Designing a nanobody against a DUF1311 domain-containing protein

How can a binder cover a surface where greasy side chains lie among amides, an acidic group and exposed backbone? Burying the nonpolar parts is favorable, but polar groups that lose their water need new partners. That is the problem posed by this site, a patch of helices and loops on a DUF1311 domain-containing protein from Hyphomicrobiales.

Target sequence: MRKIARLITPLLLVPLFLGAPTRPAKAQADFDCKAPQTQMAMNVCAGEDYQAADEELNAVWSDLRDARRDSSTWQAILDAQRLWIPFRDAHCNAEAALYEGGSIQPLIRFSCLAHTTRQRTAQLRDLLMQP

Starting nanobody: QVQLVESGGGSVQAGGSLRLSCAASGRTSSIKIMAWFRQAPGKERENVAVIILIYSTKYYAESVKGRFTISRDNAKNTVYLQMNSLKPEDTAVYYCAAGTSLYGNPLAPEQFDYWGQGTQVTVSS

A model of the two together, with the target as the first chain:
Amino acid sequence: MRKIARLITPLLLVPLFLGAPTRPAKAQADFDCKAPQTQMAMNVCAGEDYQAADEELNAVWSDLRDARRDSSTWQAILDAQRLWIPFRDAHCNAEAALYEGGSIQPLIRFSCLAHTTRQRTAQLRDLLMQP
Amino acid sequence: QVQLVESGGGSVQAGGSLRLSCAASGRTSSIKIMAWFRQAPGKERENVAVIILIYSTKYYAESVKGRFTISRDNAKNTVYLQMNSLKPEDTAVYYCAAGTSLYGNPLAPEQFDYWGQGTQVTVSS
Repeated sequence: MRKIARLITPLLLVPLFLGAPTRPAKAQADFDCKAPQTQMAMNVCAGEDYQAADEELNAVWSDLRDARRDSSTWQAILDAQRLWIPFRDAHCNAEAALYEGGSIQPLIRFSCLAHTTRQRTAQLRDLLMQP
Repeated sequence: QVQLVESGGGSVQAGGSLRLSCAASGRTSSIKIMAWFRQAPGKERENVAVIILIYSTKYYAESVKGRFTISRDNAKNTVYLQMNSLKPEDTAVYYCAAGTSLYGNPLAPEQFDYWGQGTQVTVSS
């Protein structure tokens, strides 16, 4: 009886990168985010906070990949991250939709993205700290 | 159908501290934003501090940043204003405000549907 070996071609799965949403207008670098006073400044500064949260996540993700990429658990970690990215985006879009038509909507969306991204970063740090 | 009751106002010497409280009652689950405003004699009412409740996002007037802190106790439906390093220019009636919608600039008074009666803060030199 011939055992048909299933050749599972390891598809080179590039980790889904956490693409930052496009930043609000190019003038954002001139805002003082310590005490924004206009709604434009608030929206820009919330976008910058999400970008910072995304950069933190990507740094921890890089450390986790380097620590675990040769372990038997790596595929499960990667699968979880791939499910999490679209979930975060869909959740924050749904939450922002409660404010549809308002000029505050970008602020709410970026605040959601920053919050949920930092929660995920903490989870990935916990995985990194496992023996 | 939201009622707001301020407390904690009074007189204090310059450099002193006060803590204002705003207790919300009624249909409090509909509140999305809370704020402190103030009005000095002969001046327009101005925003002092804002908290957007969903992620506790906070904004401050430039004149109070670093001295005042807005905070919330979710369990009590209460918002606080901790006022440190008080100056005579901080003398005003302080109003608590609440909004049930978020659609525009969170600093604008038009954003807020409900207002407290106000509490006097007097800072002597």

All structures and binding effects here are computational judgments from a model's assessment of the interface, and none is measured. Numbering is sequential along each chain, without an antibody scheme. Each step alters the reference, meaning the best nanobody so far.

Q: In the binder's CDR3 loop, Leu107 rests against target Gln37 and Met42. What does Leu107→Asn do?

A: Computed binding goes down, so leucine stays. Asparagine hydrogen-bonds to the backbone of target Gln37 but loses Met42, suggesting that the nonpolar contact is worth more.

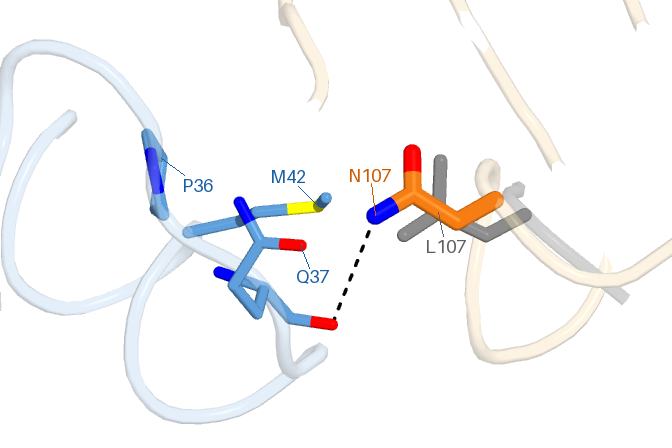
Leu107→Asn near target Pro36, Gln37 and Met42, with the old side chain gray, the new one orange and target residues blue. In every panel, a dashed line is a polar contact in that particular model; the text counts only contacts that most of the models share.

Q: How does Leu107→Met fare against the same target residues?

A: It ranks better and becomes the reference. Methionine keeps both contacts, while binder Glu62 now touches target Gln37 and binder Asn105 hydrogen-bonds to that glutamine's backbone. A flexible, unbranched side chain may let the surfaces settle closer.

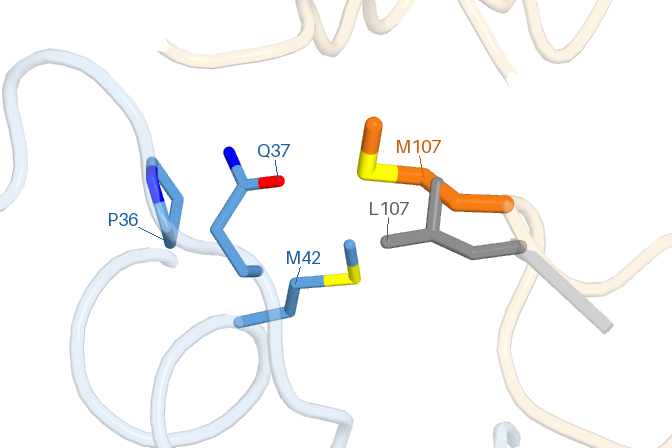
Leu107→Met beside target Pro36, Gln37 and Met42.

Q: Binder Tyr103, in CDR3, shares a backbone-to-backbone hydrogen bond with target Ser103. What follows from Tyr103→Lys?

A: Computed binding is essentially unchanged, and the reference stands. The backbone bond shifts to target Ile104. Because this contact uses main-chain atoms, it probably tolerates different side chains.

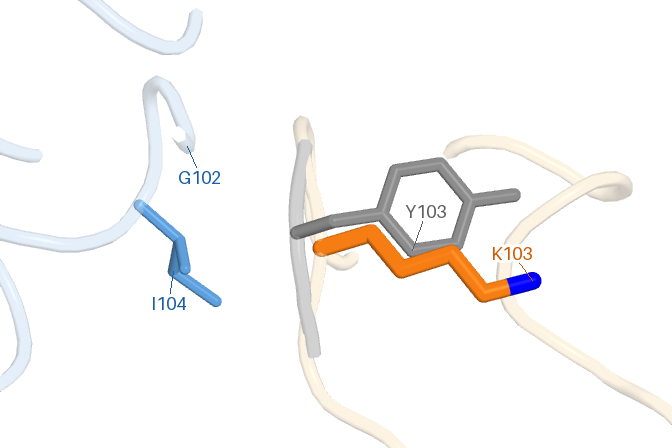
Tyr103→Lys beside target Gly102 and Ile104.

Q: Binder Met107 lies against target Gln37 and Met42. What is the effect of Met107→Ala?

A: The predicted effect is strongly negative, and methionine is retained. The nanobody can no longer be placed reliably on the target, plausibly because alanine is too short to reach those partners.

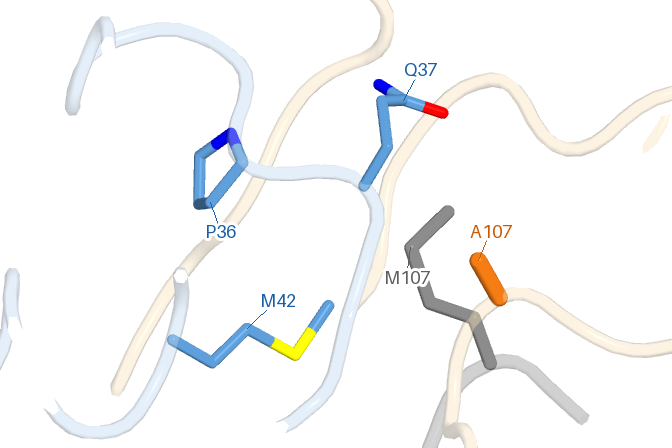
Met107→Ala with target Pro36, Gln37 and Met42.

Q: Binder Ile54, in CDR2, touches target Glu95, and binder Pro106, in CDR3, meets target Met42 and Ile104. What about Ile54→Val/Pro106→Gly?

A: The pair ranks far worse and is dropped. No dependable complex emerges. Glycine may loosen CDR3 while removing the proline ring's contacts, but the shorter valine could also contribute.

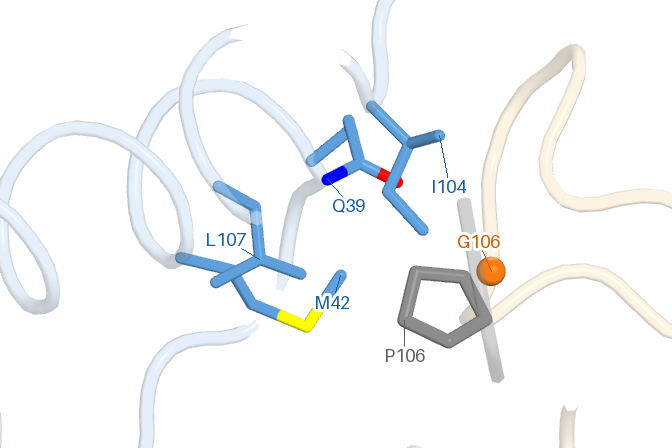
Pro106→Gly among target Gln39, Met42, Ile104 and Leu107.

Q: In the binder's CDR2, Tyr55 hydrogen-bonds to target Glu95 and nestles against it, Ser111, Cys112 and His115. Binder Thr57 only grazes target Ser111. How does Tyr55→Gln/Thr57→Ser perform?

A: It underperforms badly in silico and is discarded. Its binding geometry is uncertain. Losing the well-surrounded aromatic ring is the likelier cause, although this step does not separate the substitutions.

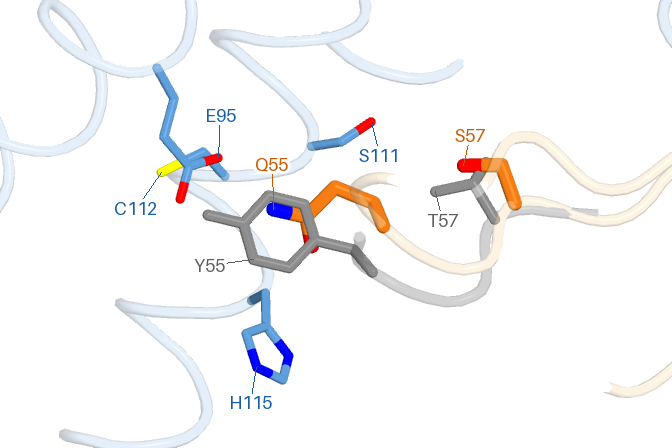
Tyr55→Gln/Thr57→Ser with target Glu95, Ser111, Cys112 and His115.

Q: Binder Asn105, in CDR3, makes hydrogen bonds involving backbone atoms with target Gln37 and Gln39. What happens when it changes along with that tyrosine, in Tyr55→Phe/Asn105→Val?

A: Computed binding falls steeply, so neither is kept. The model finds no convincing arrangement. Phenylalanine lacks the hydroxyl for target Glu95 and valine lacks the amide for target Gln37, so either loss could be responsible.

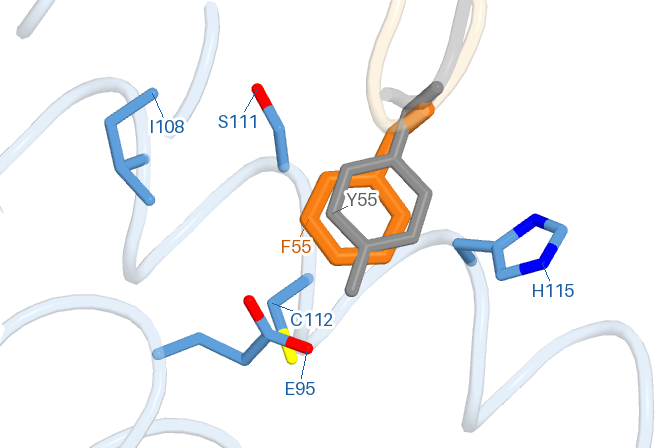
Tyr55→Phe near target Glu95, Ser111, Cys112 and His115.

Q: Binder Ile54 contacts target Glu95, and binder Met107 contacts target Gln37 and Met42. Where does Ile54→Lys/Met107→Gln rank?

A: It ranks far worse, leaving the reference in place. Lysine forms a salt bridge with target Glu95, and binder Thr57 gains a hydrogen bond to target Ser111. However, glutamine holds only target Met42, binder Glu62 and Asn105 let go of target Gln37, and binder Tyr55 loses its packing against target Glu95. These losses apparently outweigh the gains.

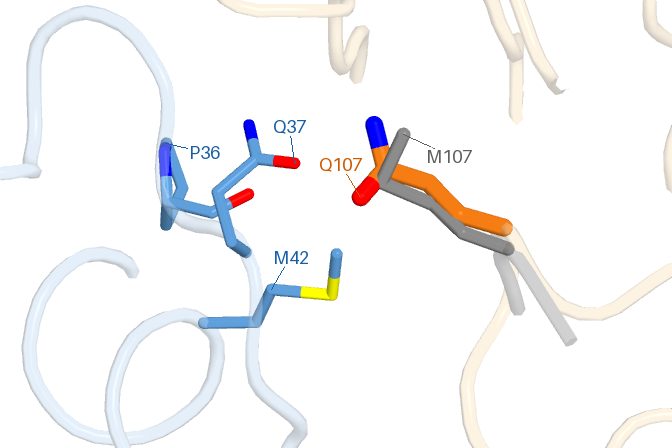
Met107→Gln beside target Pro36, Gln37 and Met42.

Q: With binder Ile54 against target Glu95 and binder Tyr103 bonded to the backbone of target Ser103, what does Ile54→Arg/Tyr103→Ser do?

A: It is predicted to improve binding and becomes the reference. Arginine makes a salt bridge with target Glu95, and the new serine's backbone pairs with those of target Ser103 and Ile104. Charge matching, better backbone pairing or both may explain the gain.

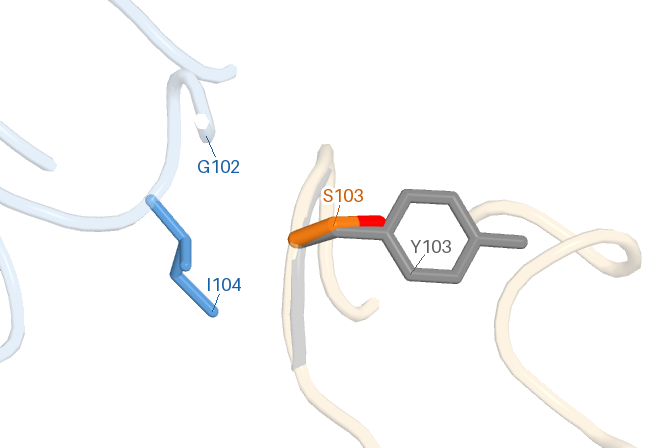
Tyr103→Ser next to target Gly102 and Ile104.

Q: Binder Ser103 now bonds to the main chain of target Ser103 and Ile104. What comes of Ser103→Pro in the binder?

A: The predicted effect is negative, so serine stays. The bond to target Ser103 survives, but that to Ile104 disappears. Proline has no backbone NH to donate and restricts loop shape, which probably explains the loss.

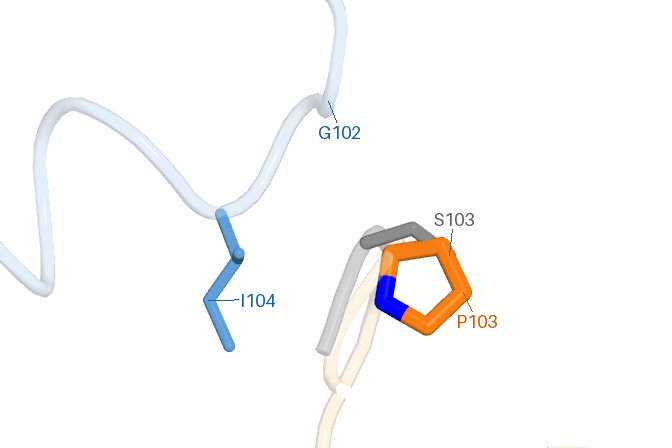
Binder Ser103→Pro next to target Gly102 and Ile104.

Q: Binder Ile33 in CDR1 and Ala108 in CDR3 make no consistent contact with the target. How does Ile33→Val/Ala108→Leu compare?

A: It outperforms the reference in silico and replaces it. Neither new residue steadily touches the target. Binder Lys32 takes over from binder Leu102 against target Tyr99, and binder Pro106 loses target Ile104. These contacts do not clearly explain the improvement.

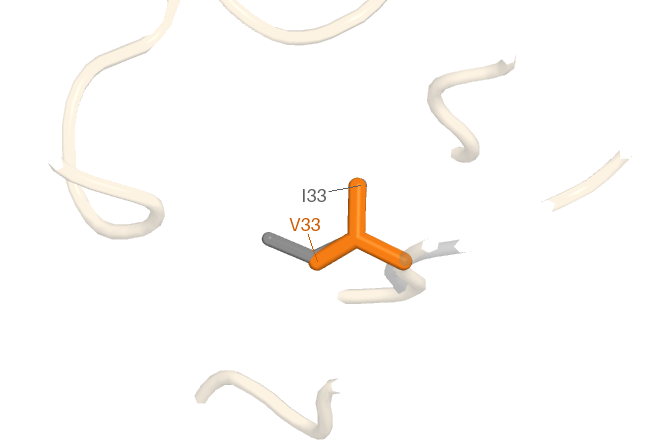
Ile33→Val, with no target residue near enough to draw.

Q: Binder Arg54 pairs with target Glu95, while binder Leu102, in CDR3, leans on target Ile104. What is the result of Arg54→Asn/Leu102→Ser?

A: Computed binding drops sharply, and the pair is rejected. The complex is too uncertain to inspect. A positive charge and a hydrophobic side chain vanish together, and either could matter.

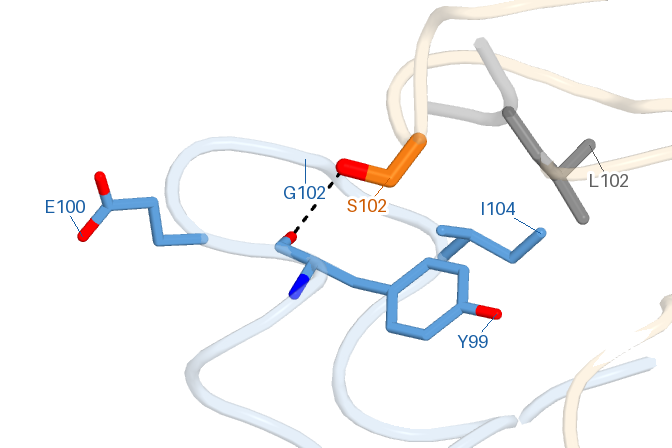
Leu102→Ser near target Tyr99, Glu100, Gly102 and Ile104.

Q: Binder Tyr59, in CDR2, covers target Pro36, Met42 and Leu107, and binder Pro106 also touches that methionine. How does Tyr59→Val/Pro106→Trp fare?

A: It ranks far worse and is set aside. No trustworthy placement is found. Valine may leave a gap over the nonpolar patch, while tryptophan may crowd it.

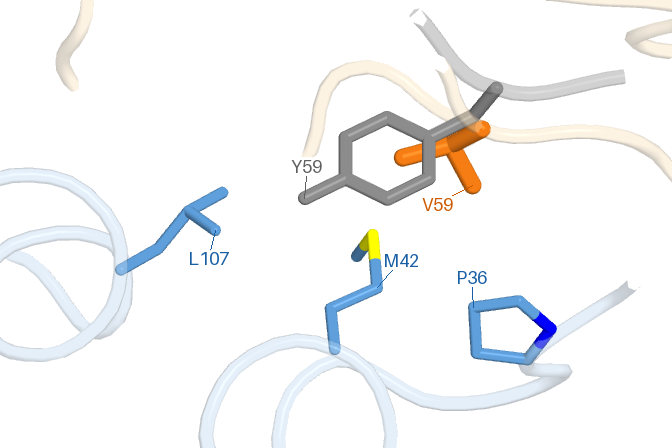
Tyr59→Val facing target Pro36, Met42 and Leu107.

Q: Binder Tyr55 sits among target Glu95, Ser111, Cys112 and His115, and binder Ser103 pairs with the target's backbone. What does Tyr55→Met/Ser103→Ala bring?

A: It is predicted to impair binding severely and is not adopted. The interface is unresolved. Alanine can still form backbone bonds, so suspicion falls mainly on losing tyrosine's ring and hydroxyl.

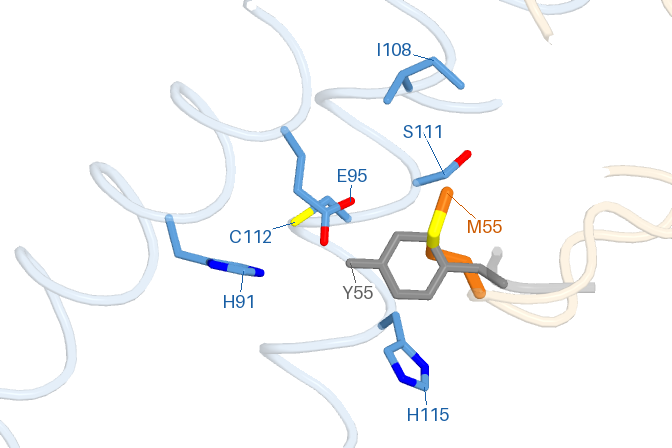
Tyr55→Met near target His91, Glu95, Ser111, Cys112 and His115.

Q: What happens when binder Tyr59, lying over target Pro36, Met42 and Leu107, changes alone through Tyr59→Lys?

A: Computed binding goes far down, so tyrosine remains. The variant cannot be positioned with confidence. Lysine probably fails to replace the ring's broad surface, and its charge would be costly to bury.

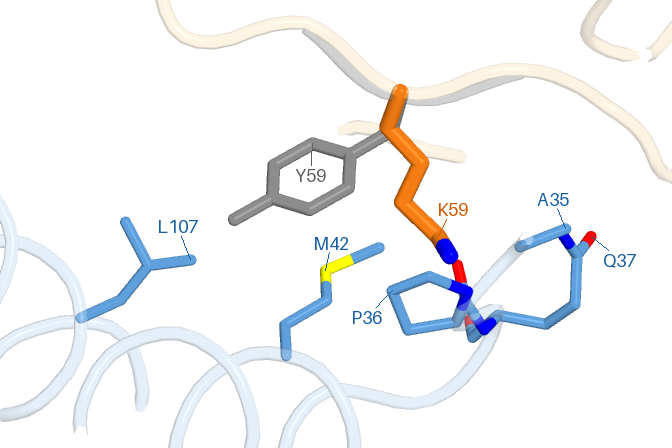
Tyr59→Lys, laid onto the earlier design's pose, near target Pro36, Met42 and Leu107.

Q: Binder Arg54 bridges to target Glu95, and binder Tyr59 covers that same nonpolar patch. How does Arg54→Lys/Tyr59→Val do?

A: It underperforms by a wide margin in silico, and the reference holds. There is no reliable structure to read. Lysine preserves the charge, making the smaller valine the likelier cause, though arginine's shape could matter too.

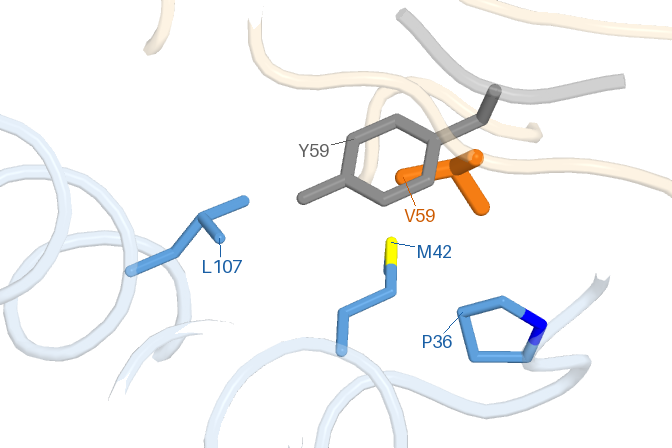
Tyr59→Val with target Pro36, Met42 and Leu107.

Q: What does Tyr59→Arg do where the binder's ring meets target Pro36, Met42 and Leu107?

A: The predicted effect is large and negative, and the substitution is not kept. Placement is again uncertain. Together with the lysine result, this suggests that a long charged chain cannot stand in for a neutral ring here.

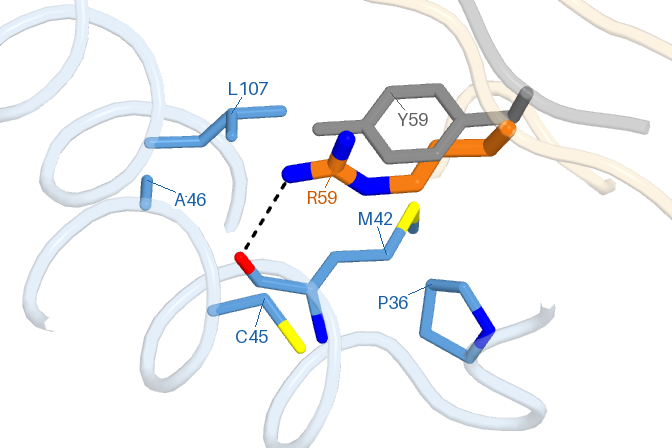
Tyr59→Arg near target Pro36, Met42, Cys45, Ala46 and Leu107.

The best design overall carries Ile33→Val/Ile54→Arg/Tyr103→Ser/Leu107→Met/Ala108→Leu. It ranks far better than the start, and its interface is predicted with confidence.

Final sequence: QVQLVESGGGSVQAGGSLRLSCAASGRTSSIKVMAWFRQAPGKERENVAVIILRYSTKYYAESVKGRFTISRDNAKNTVYLQMNSLKPEDTAVYYCAAGTSLSGNPMLPEQFDYWGQGTQVTVSS

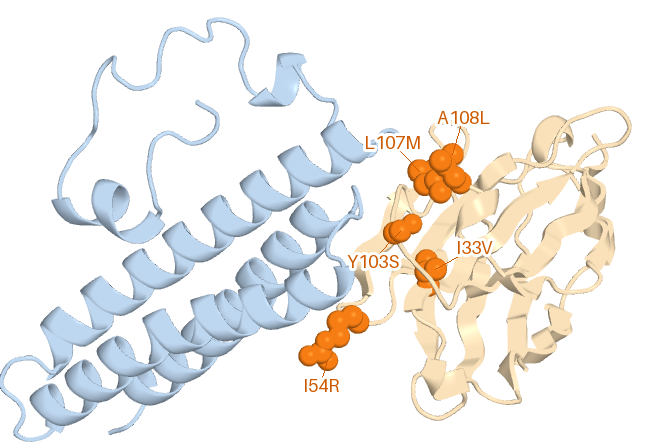
The whole final complex, with the target pale blue, the binder pale orange and side chains that differ from the start as orange spheres.

The predictions favor a binder that covers the area around target Met42 with uncharged side chains of suitable size. The clearest evidence, from single substitutions, supports tyrosine at binder position 59 and methionine at 107. Paired substitutions suggest keeping binder Tyr55 against the target's helices, Leu102 and Pro106 for nonpolar contact, and Asn105 for hydrogen bonding.

Arginine at binder position 54 complements target Glu95, and serine at binder position 103 allows backbone pairing, although their predicted benefit is seen only together. Binder Val33 and Leu108 are likewise favored as a pair, perhaps indirectly.

In the binder, the predictions argue against positive charge at 59, small or polar residues at 107, proline at 103 and, less certainly, replacing Tyr55. They also suggest that a new salt bridge or hydrogen bond is a poor trade when it costs existing contacts around target Gln37 and Met42.